Mutating a minibinder against a RusA family endodeoxyribonuclease

The target is the RusA family crossover junction endodeoxyribonuclease from Aurantimonas coralicida.

Target sequence: MQAALFEDASSPVIRFAIAGEPVPQGSKVGQIVGRRVKFHGAVAVLEPKVLLTEQADMSTKTKGRDRLKKWRGRIETAAARAMLEWGTSAVLASERSEAVVSPFTFAVVLSAEFVLPRPPSHYKPSGDLTAKAKRDNAHPGKPDLSKLVRAVEDAMSGIVYGDDAQVQRYGAVFKRYAERGGRGGVIVEVKRLWSTSENTANTCTPSTAVDS

Starting binder sequence: SEPYFERLFAILIRNARRILNRDDDDDDDDDDDDEEDDAQELRPYLSALRRLKASSGASDFIRAAIDDFFSELAAA

Structure prediction before any mutation:
């Protein structure tokens, strides 16, 4: 009753989910895209031209880059819809006035639950999960959690907030295996970062003892 | 304001057109997507465009551009 009522009515919150296997945003990779001639004295030497590009999953294939672009496009679309829905709710709550929505200008808390499909080795021939897989949905391997988060943060820039520097704090950010047969996805939540002192003056918490 | 809605429009159209134009790279990796066809894959993008058109912040130019895009899809 107490804390939940206190937060829900006034906090700007957007929340959305996307189905499909999450795609990491990796480091840039150099590609040779041509050659040029250089001279070392009288001797002509061919040198490669190098172009830096980002990779979705350590692959240089066009299909890998297209997977990342498509995944980020899904995030962008879901985020845009969530912002438009948030703007409608703000008007209905007698906020005001204009049905004009714009990116958040305040610090935010980002949460993201990444869900990844299970490999075939987690299944018995019958199609059921092995006993070990049933007891453990922690995802210990690739893709790296930080690269999954990077894709989400970057895709939301210019839509939810102006710059991902506004992400001051992470809430729950983790990755796990899907349930039996699940395809994967991500659940994203962006909340305004409020000072607890402003909202809980009458319900002192131990945190005020640390800072006051 | 108006630059933000123009940005949202540009993003949504770019992403929808990426889906419409993806055919050339399919031949080596047989996706077993089993065919959710382009219409089903486009649905979230079209839904977002409809919500953008319904927003009171969208200009007449954006509303017309969205209508033109839907007309283009219907002709295909």
């Amino acid at each position: 009753m107490q804390a939940a009522l206190f937060e829900d009515a006034s906090s700007p919150v957007i929340r959305f989910a996307i189905a499909g296997e999450p795609v990491p945003q990796g480091s840039k990779v150099g590609q040779i895209v041509g050659r040029r001639v250089k001279f070392h004295g009288a001797v002509a030497v061919l040198e490669p031209k190098v172009l830096l590009t980002e990779q979705a999953d350590m692959s240089t294939k066009t299909k890998g880059r297209d997977r990342l672009k498509k995944w980020r496009g899904r995030i962008e679309t879901a985020a845009a819809r969530a912002m438009l829905e948030w703007g409608t709710s703000a008007v209905l709550a007698s906020e005001r006035s204009e049905a004009v929505v714009s990116p958040f200008t305040f610090a935010v808390v980002l949460s993201a639950e990444f869900v990844l499909p299970r490999p075939p080795s987690h299944y018995k021939p019958s199609g059921d999960l092995t006993a070990k897989a049933k007891r453990d949905n922690a995802h210990p391997g690739k893709p790296d959690l930080s690269k999954l988060v990077r894709a989400v943060e970057d895709a939301m820039s210019g839509i939810v907030y102006g710059d991902d520097a506004q992400v001051q704090r992470y809430g729950a950010v983790f990755k796990r295996y899907a349930e039996r047969g699940g395809r994967g996805g991500v659940i994203v939540e962006v909340k305004r970062l409020w000072s607890t002192s402003e909202n809980t003056a009458n319900t002192c918490t131990p945190s005020t003892a640390v800072d006051s | 304001s108006e630059p933000y809605f123009e940005r949202l429009f540009a993003i949504l159209i770019r992403n929808a057109r990426r889906i419409l134009n993806r055919d050339d790279d399919d031949d080596d990796d047989d996706d077993d997507d089993d065919e959710e066809d382009d219409a089903q894959e486009l649905r979230p993008y079209l839904s977002a465009l409809r919500r953008l058109k319904a927003s009171s912040g969208a200009s007449d130019f954006i509303r017309a551009a969205i209508d033109d895009f839907f007309s283009e899809l219907a002709a295909a």

All structures here, and every verdict on whether a mutation strengthens, weakens or maintains binding, come from computation rather than measurement.

Trial 1. R18N/R51E is predicted to leave binding about the same. In the binder's first helix, R18 lies against target K69, which the shorter N18 only grazes. In the second helix, R51 rests on target L84 and E85, whereas E51 forms a salt bridge with target R81 and lies against it, at the price of putting its negative charge near E85. Binder A48 also settles against R81, while binder S47 loses its hydrogen bond to that arginine. The gains and losses may roughly cancel. The starting sequence remains the working design.

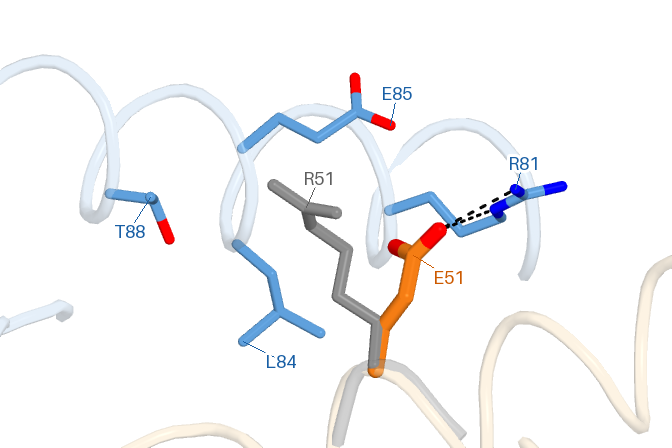
R51E beside target R81, L84, E85 and T88, with the old side chain in gray, the new one in orange and target residues in blue. Here and below, any dashes link polar atoms that lie close in one sampled model; only those that persist from model to model count as bonds in the text.

Trial 2. Q40E/Y45D is predicted to impair binding. Both positions are in the binder's second helix. Position 40 has no lasting contact with the target as either residue, but Y45 rests on target T77, and D45 gives up that contact. The binder repositions, and its first helix trades partners: F9, I11 and N15 gain contacts with target L84, A80 and T77 respectively, while L8, L12 and N15 lose theirs with target I159, T77 and G73. A short, charged aspartate is plausibly a poor substitute for an aromatic ring, although the pair of mutations leaves the cause open. Neither is kept.

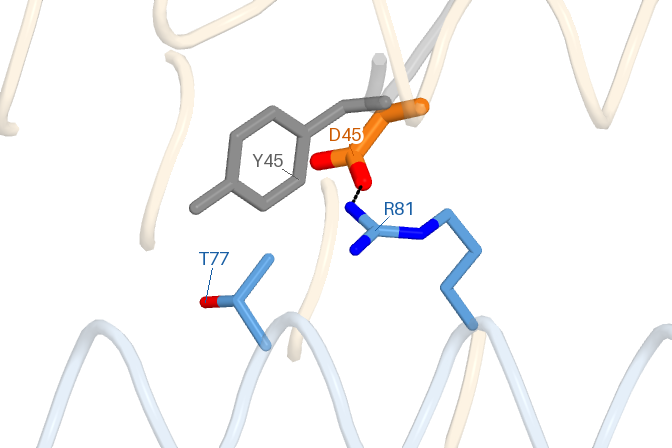
Y45D near target T77 and R81, with the old binder superimposed on the new pose.

Trial 3. With R7K, predicted binding is essentially unchanged. R7, in the binder's first helix, lies along target loop residue G158 and hydrogen bonds to its backbone. K7 keeps the contact and the positive charge but not the hydrogen bond, which suggests that this bond adds little as long as a long side chain covers the spot. The working design retains R7.

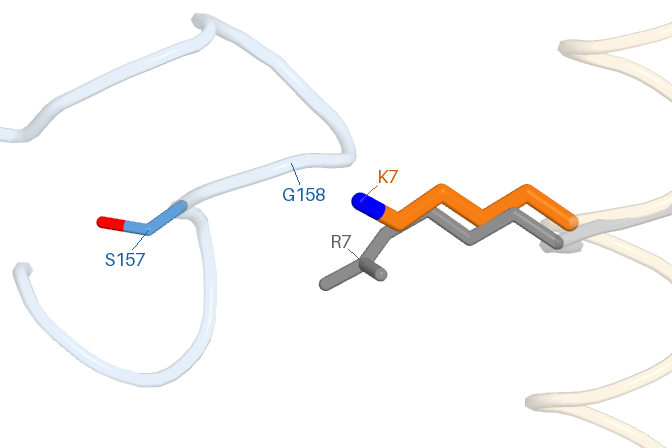
R7K next to target S157 and G158.

Trial 4. Q40E alone is predicted to neither stabilize nor destabilize the complex. Neither glutamine nor glutamate at this second-helix position engages the target consistently, so the added charge has no evident partner. This points to Y45D as the likely source of the loss in trial 2. Q40 stays.

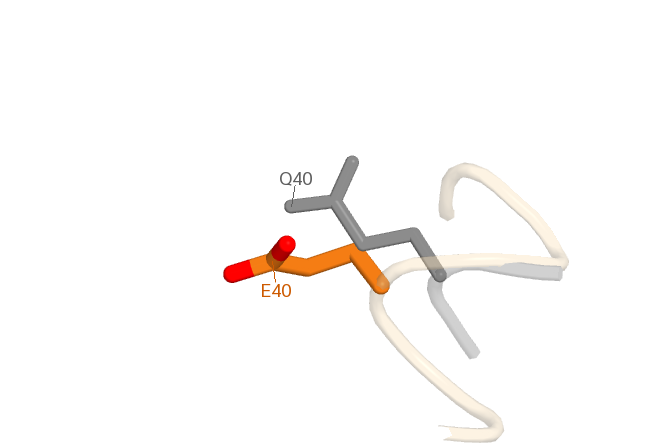
Q40E, with no target residue near enough to be drawn.

Trial 5. P44D is predicted to destabilize the complex severely. P44, in the binder's second helix, only brushes target T77, and D44 only brushes target R81. The binder nevertheless moves, losing the hydrogen bond from S47 to target R81 and the contact of R51 with target L84, while binder D37 picks up a salt bridge with target R183. The faint contacts at position 44 do not explain so large an effect. Proline may help set the local backbone shape, or a charge may be poorly accommodated here. The mutation is dropped.

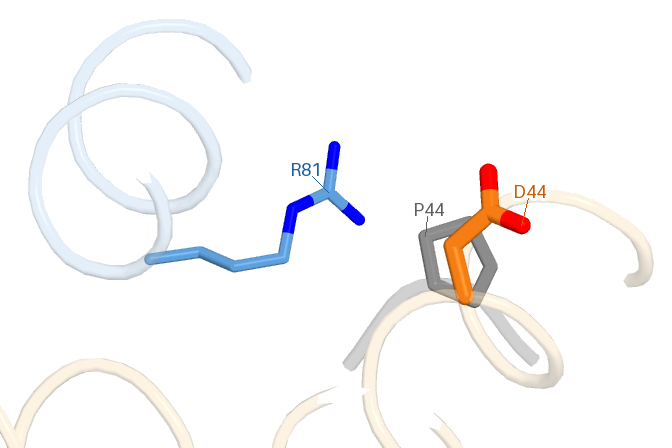
P44D near target R81, with the old binder overlaid on the new pose.

Trial 6. R51E by itself is predicted to bind about as well as the working design. As in trial 1, binder position 51 exchanges its contacts with target L84 and E85 for a salt bridge to target R81, with the like charge of E85 nearby. Binder A48 again meets R81 as S47 loses its hydrogen bond, and binder S1 adds a backbone-to-backbone hydrogen bond with target V101. The new salt bridge appears to be an even trade, and comparison with trial 1 suggests that R18N also matters little. The working design is unchanged.

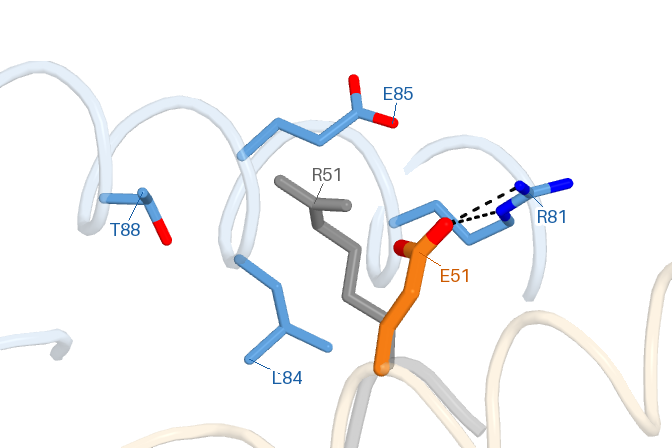
R51E among target R81, L84, E85 and T88.

Trial 7. A48G is predicted to bind much worse. A48, in the binder's second helix, makes only glancing contact with target T77 and L84, and G48 is similarly marginal against target R81 and L84. Elsewhere, binder L8 loses target I159 and binder S47 loses its hydrogen bond to target R81, although that bond also disappears without a predicted penalty in trial 6. These contacts hardly account for the size of the loss. Glycine has no methyl group to fill space and favors helices much less than alanine, so it may loosen the helix where it faces the target. A48 is retained.

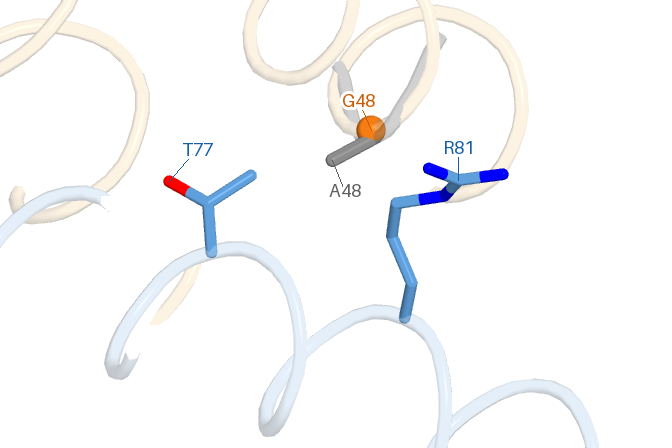
A48G near target T77 and R81.

Trial 8. Y45N is predicted to impair binding. The binder's tyrosine ring no longer covers target T77, and N45 instead hydrogen bonds to target R81. The binder settles into a different position, with F9 reaching target L84 and I11 reaching target T77 and A80, while R7, L8 and N15 lose contact with target G158, I159 and G73 respectively. Since neutral asparagine fares poorly, as aspartate does in trial 2, the missing ring is a likelier explanation than charge. The working design keeps Y45.

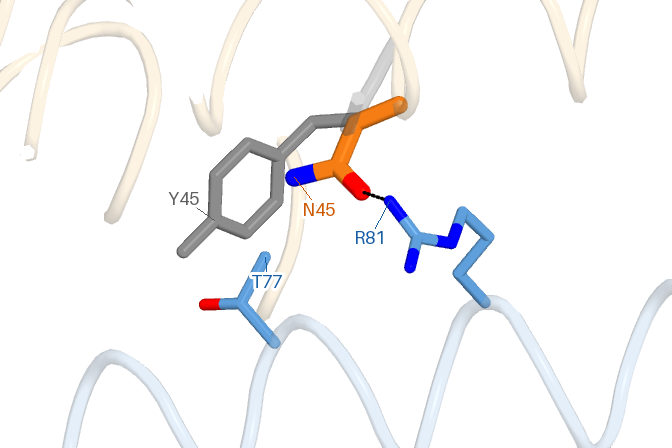
Y45N beside target T77 and R81, with the old binder superimposed on the new pose.

Trial 9. For E41Q/A48P, the prediction is a strongly destabilized complex. Both mutations fall in the binder's second helix. Q41 lacks the salt bridge that E41 makes with target K70, and P48 just skims target R81 where A48 skims T77 and L84. The binder is displaced: L8, L12 and N15 lose contact with target I159, T77 and G73, though S1 gains a backbone hydrogen bond with target V101. Proline cannot donate the backbone hydrogen bond a helix needs, so distortion at position 48 would fit the glycine result, but the lost salt bridge cannot be separated from it here. Both mutations are discarded.

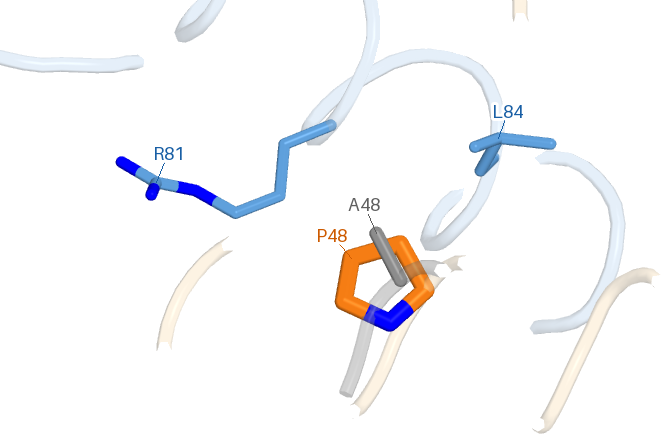
A48P near target R81 and L84, with the old binder overlaid on the new pose.

Trial 10. L12F/R51E is predicted to improve binding. L12, in the binder's first helix, contacts target T77, while the larger F12 spans both T77 and A80, about a turn apart on a target helix. E51 again forms its salt bridge with target R81, and binder A48 closes against that arginine. The binder gives up the S47 hydrogen bond to R81 and the L8 contact with target I159. Because R51E alone makes no clear difference in trial 6, the gain probably comes from the ring covering the small side chains of T77 and A80, though L12F is not tested alone and the two may cooperate. The double mutant becomes the working design.

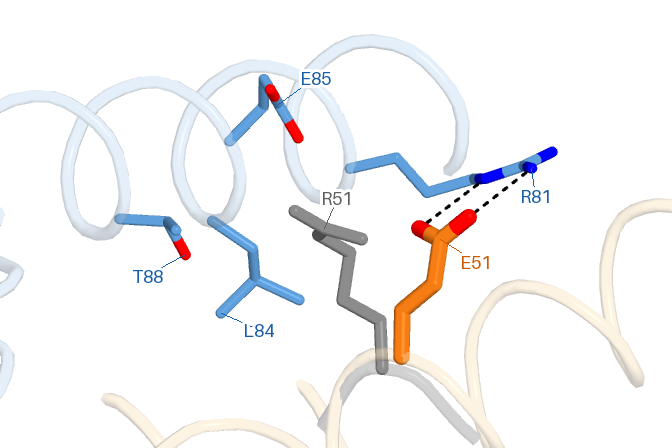
R51E with target R81, L84, E85 and T88.

Trial 11. R7K/I11T is predicted to preserve binding at about the level of the new working design. In the binder's first helix, K7 again stays against target G158 without the backbone hydrogen bond. I11 touches target E76 and I159, while the smaller, more polar T11 touches only E76. This edge of the interface appears tolerant, since the two losses together carry no clear cost. Neither mutation is carried forward.

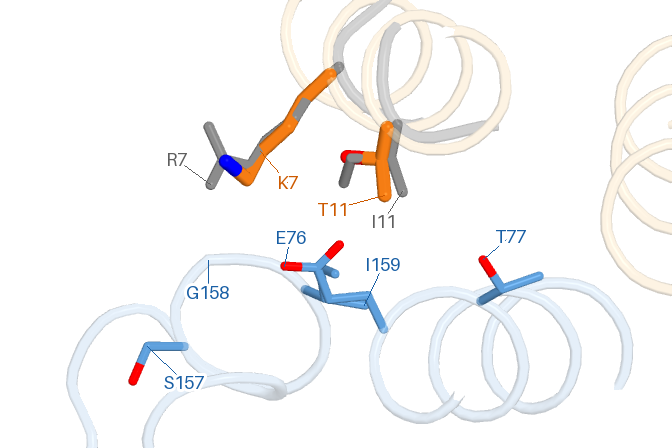
I11T and R7K near target E76, T77, S157, G158 and I159.

Trial 12. F5Y is predicted to stabilize the complex. F5, near the start of the binder's first helix, sits against target L84 and V101. Y5 keeps both contacts, adds one with target V100 and hydrogen bonds to the backbone of V101. Tyrosine likely suits this site because its ring preserves the hydrophobic fit while its hydroxyl can satisfy an exposed backbone group in the target loop. F5Y joins L12F/R51E in the working design.

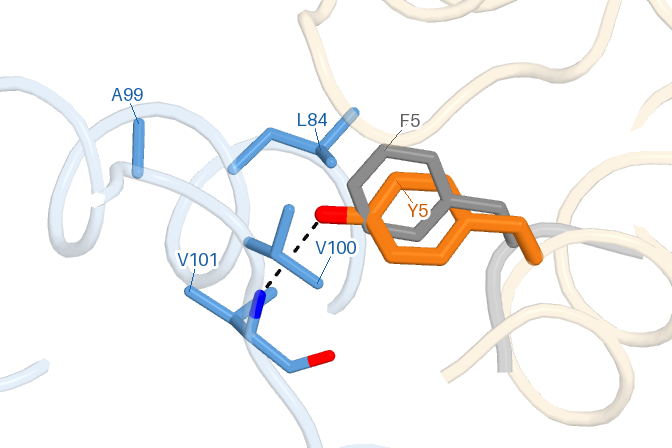
F5Y against target L84, A99, V100 and V101.

Trial 13. E41A has no appreciable effect on predicted binding. The binder's second helix loses its salt bridge with target K70, and A41 makes no persistent contact in its place. The charge pair seems dispensable, perhaps because water competes for both partners. This makes A48P the likelier cause of the loss in trial 9, although the background and the substitution at position 41 both differ. E41 stays in the working design.

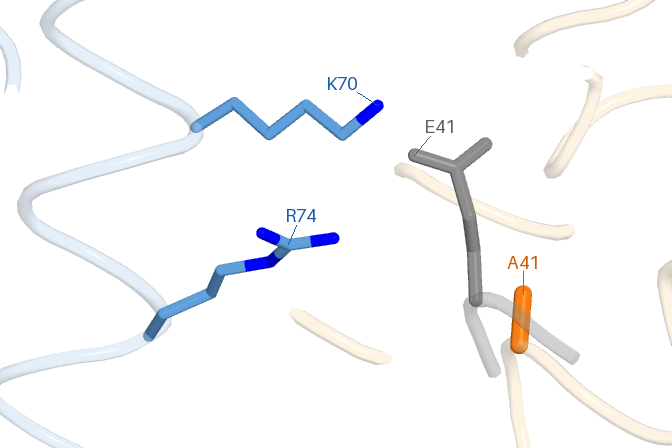
E41A near target K70 and R74.

Trial 14. F12L/Y45L is predicted to impair binding sharply. Both binder leucines still touch target T77, but L12 does not reach target A80 as F12 does. Binder Y5 also loses target V100, and binder E41 moves against target R74 as D38 takes over its salt bridge with target K70. The result agrees with trials 2, 8 and 10 in suggesting that aromatic rings suit the surface around T77, and that simply touching it with a hydrophobic side chain is not enough. How the loss divides between the two mutations is unknown, and neither is kept.

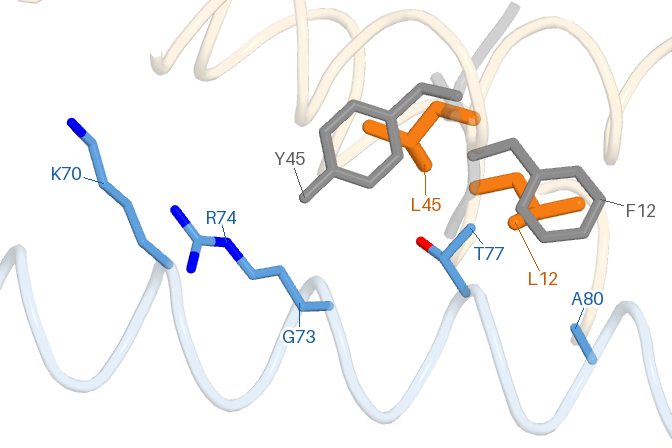
F12L and Y45L near target K70, G73, R74, T77 and A80.

Trial 15. S55M is predicted to bind worse. S55, in a binder loop after the second helix, scarcely reaches target L84, whereas M55 lies firmly against it. At the same time, binder Y5 loses its contact with target V100. L84 is already flanked by binder Y5, L8 and L52, so the methionine may crowd the site and disturb the tyrosine. The working design keeps S55.

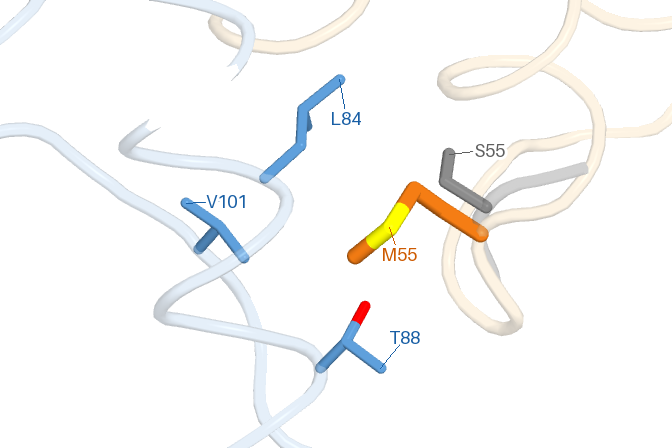
S55M near target L84, T88 and V101.

The best design overall is the one from trial 12, which carries F5Y/L12F/R51E. It is predicted to bind far better than the starting sequence, and its interface is modelled with confidence.

Final binder sequence: SEPYYERLFAIFIRNARRILNRDDDDDDDDDDDDEEDDAQELRPYLSALRELKASSGASDFIRAAIDDFFSELAAA

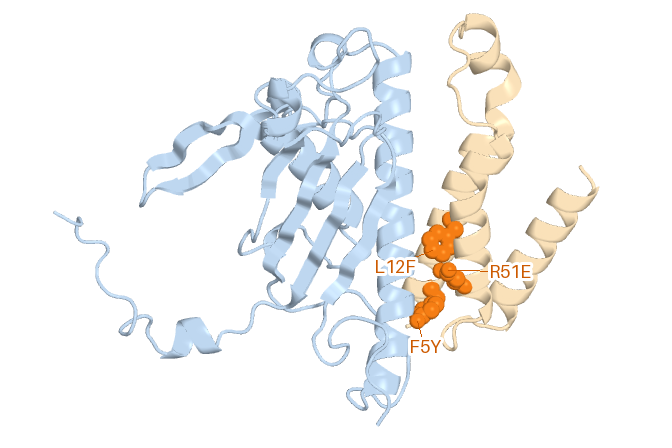
The final complex, with the target in pale blue, the binder in pale orange and the side chains that differ from the start as orange spheres.

For this target, the predictions favor aromatic side chains along the helix bearing T77, A80 and L84 and at the neighboring loop. Binder position 5 does better with tyrosine, which combines contact with target L84 and V100 with a hydrogen bond to the V101 backbone. Phenylalanine appears to suit binder position 12, covering target T77 and A80, and tyrosine suits position 45, also over T77. Binder Y4 against target V101 to P103 and I159, L8 and L52 against target L84, and R14 and N15 with target E76 complete the modelled core, though none of these is tested by mutation.

The predictions are more permissive at binder positions 7, 11, 18, 40 and 41, and reversing the charge at 51 to pair with target R81 is neutral on its own. They favor keeping P44, A48 and the small S55, despite the modest direct contacts of these binder residues. They disfavor aspartate at 44, glycine and probably proline at 48, short polar residues at 45, leucines replacing both rings at 12 and 45, and methionine at 55, where an added hydrophobic contact comes with weaker predicted binding.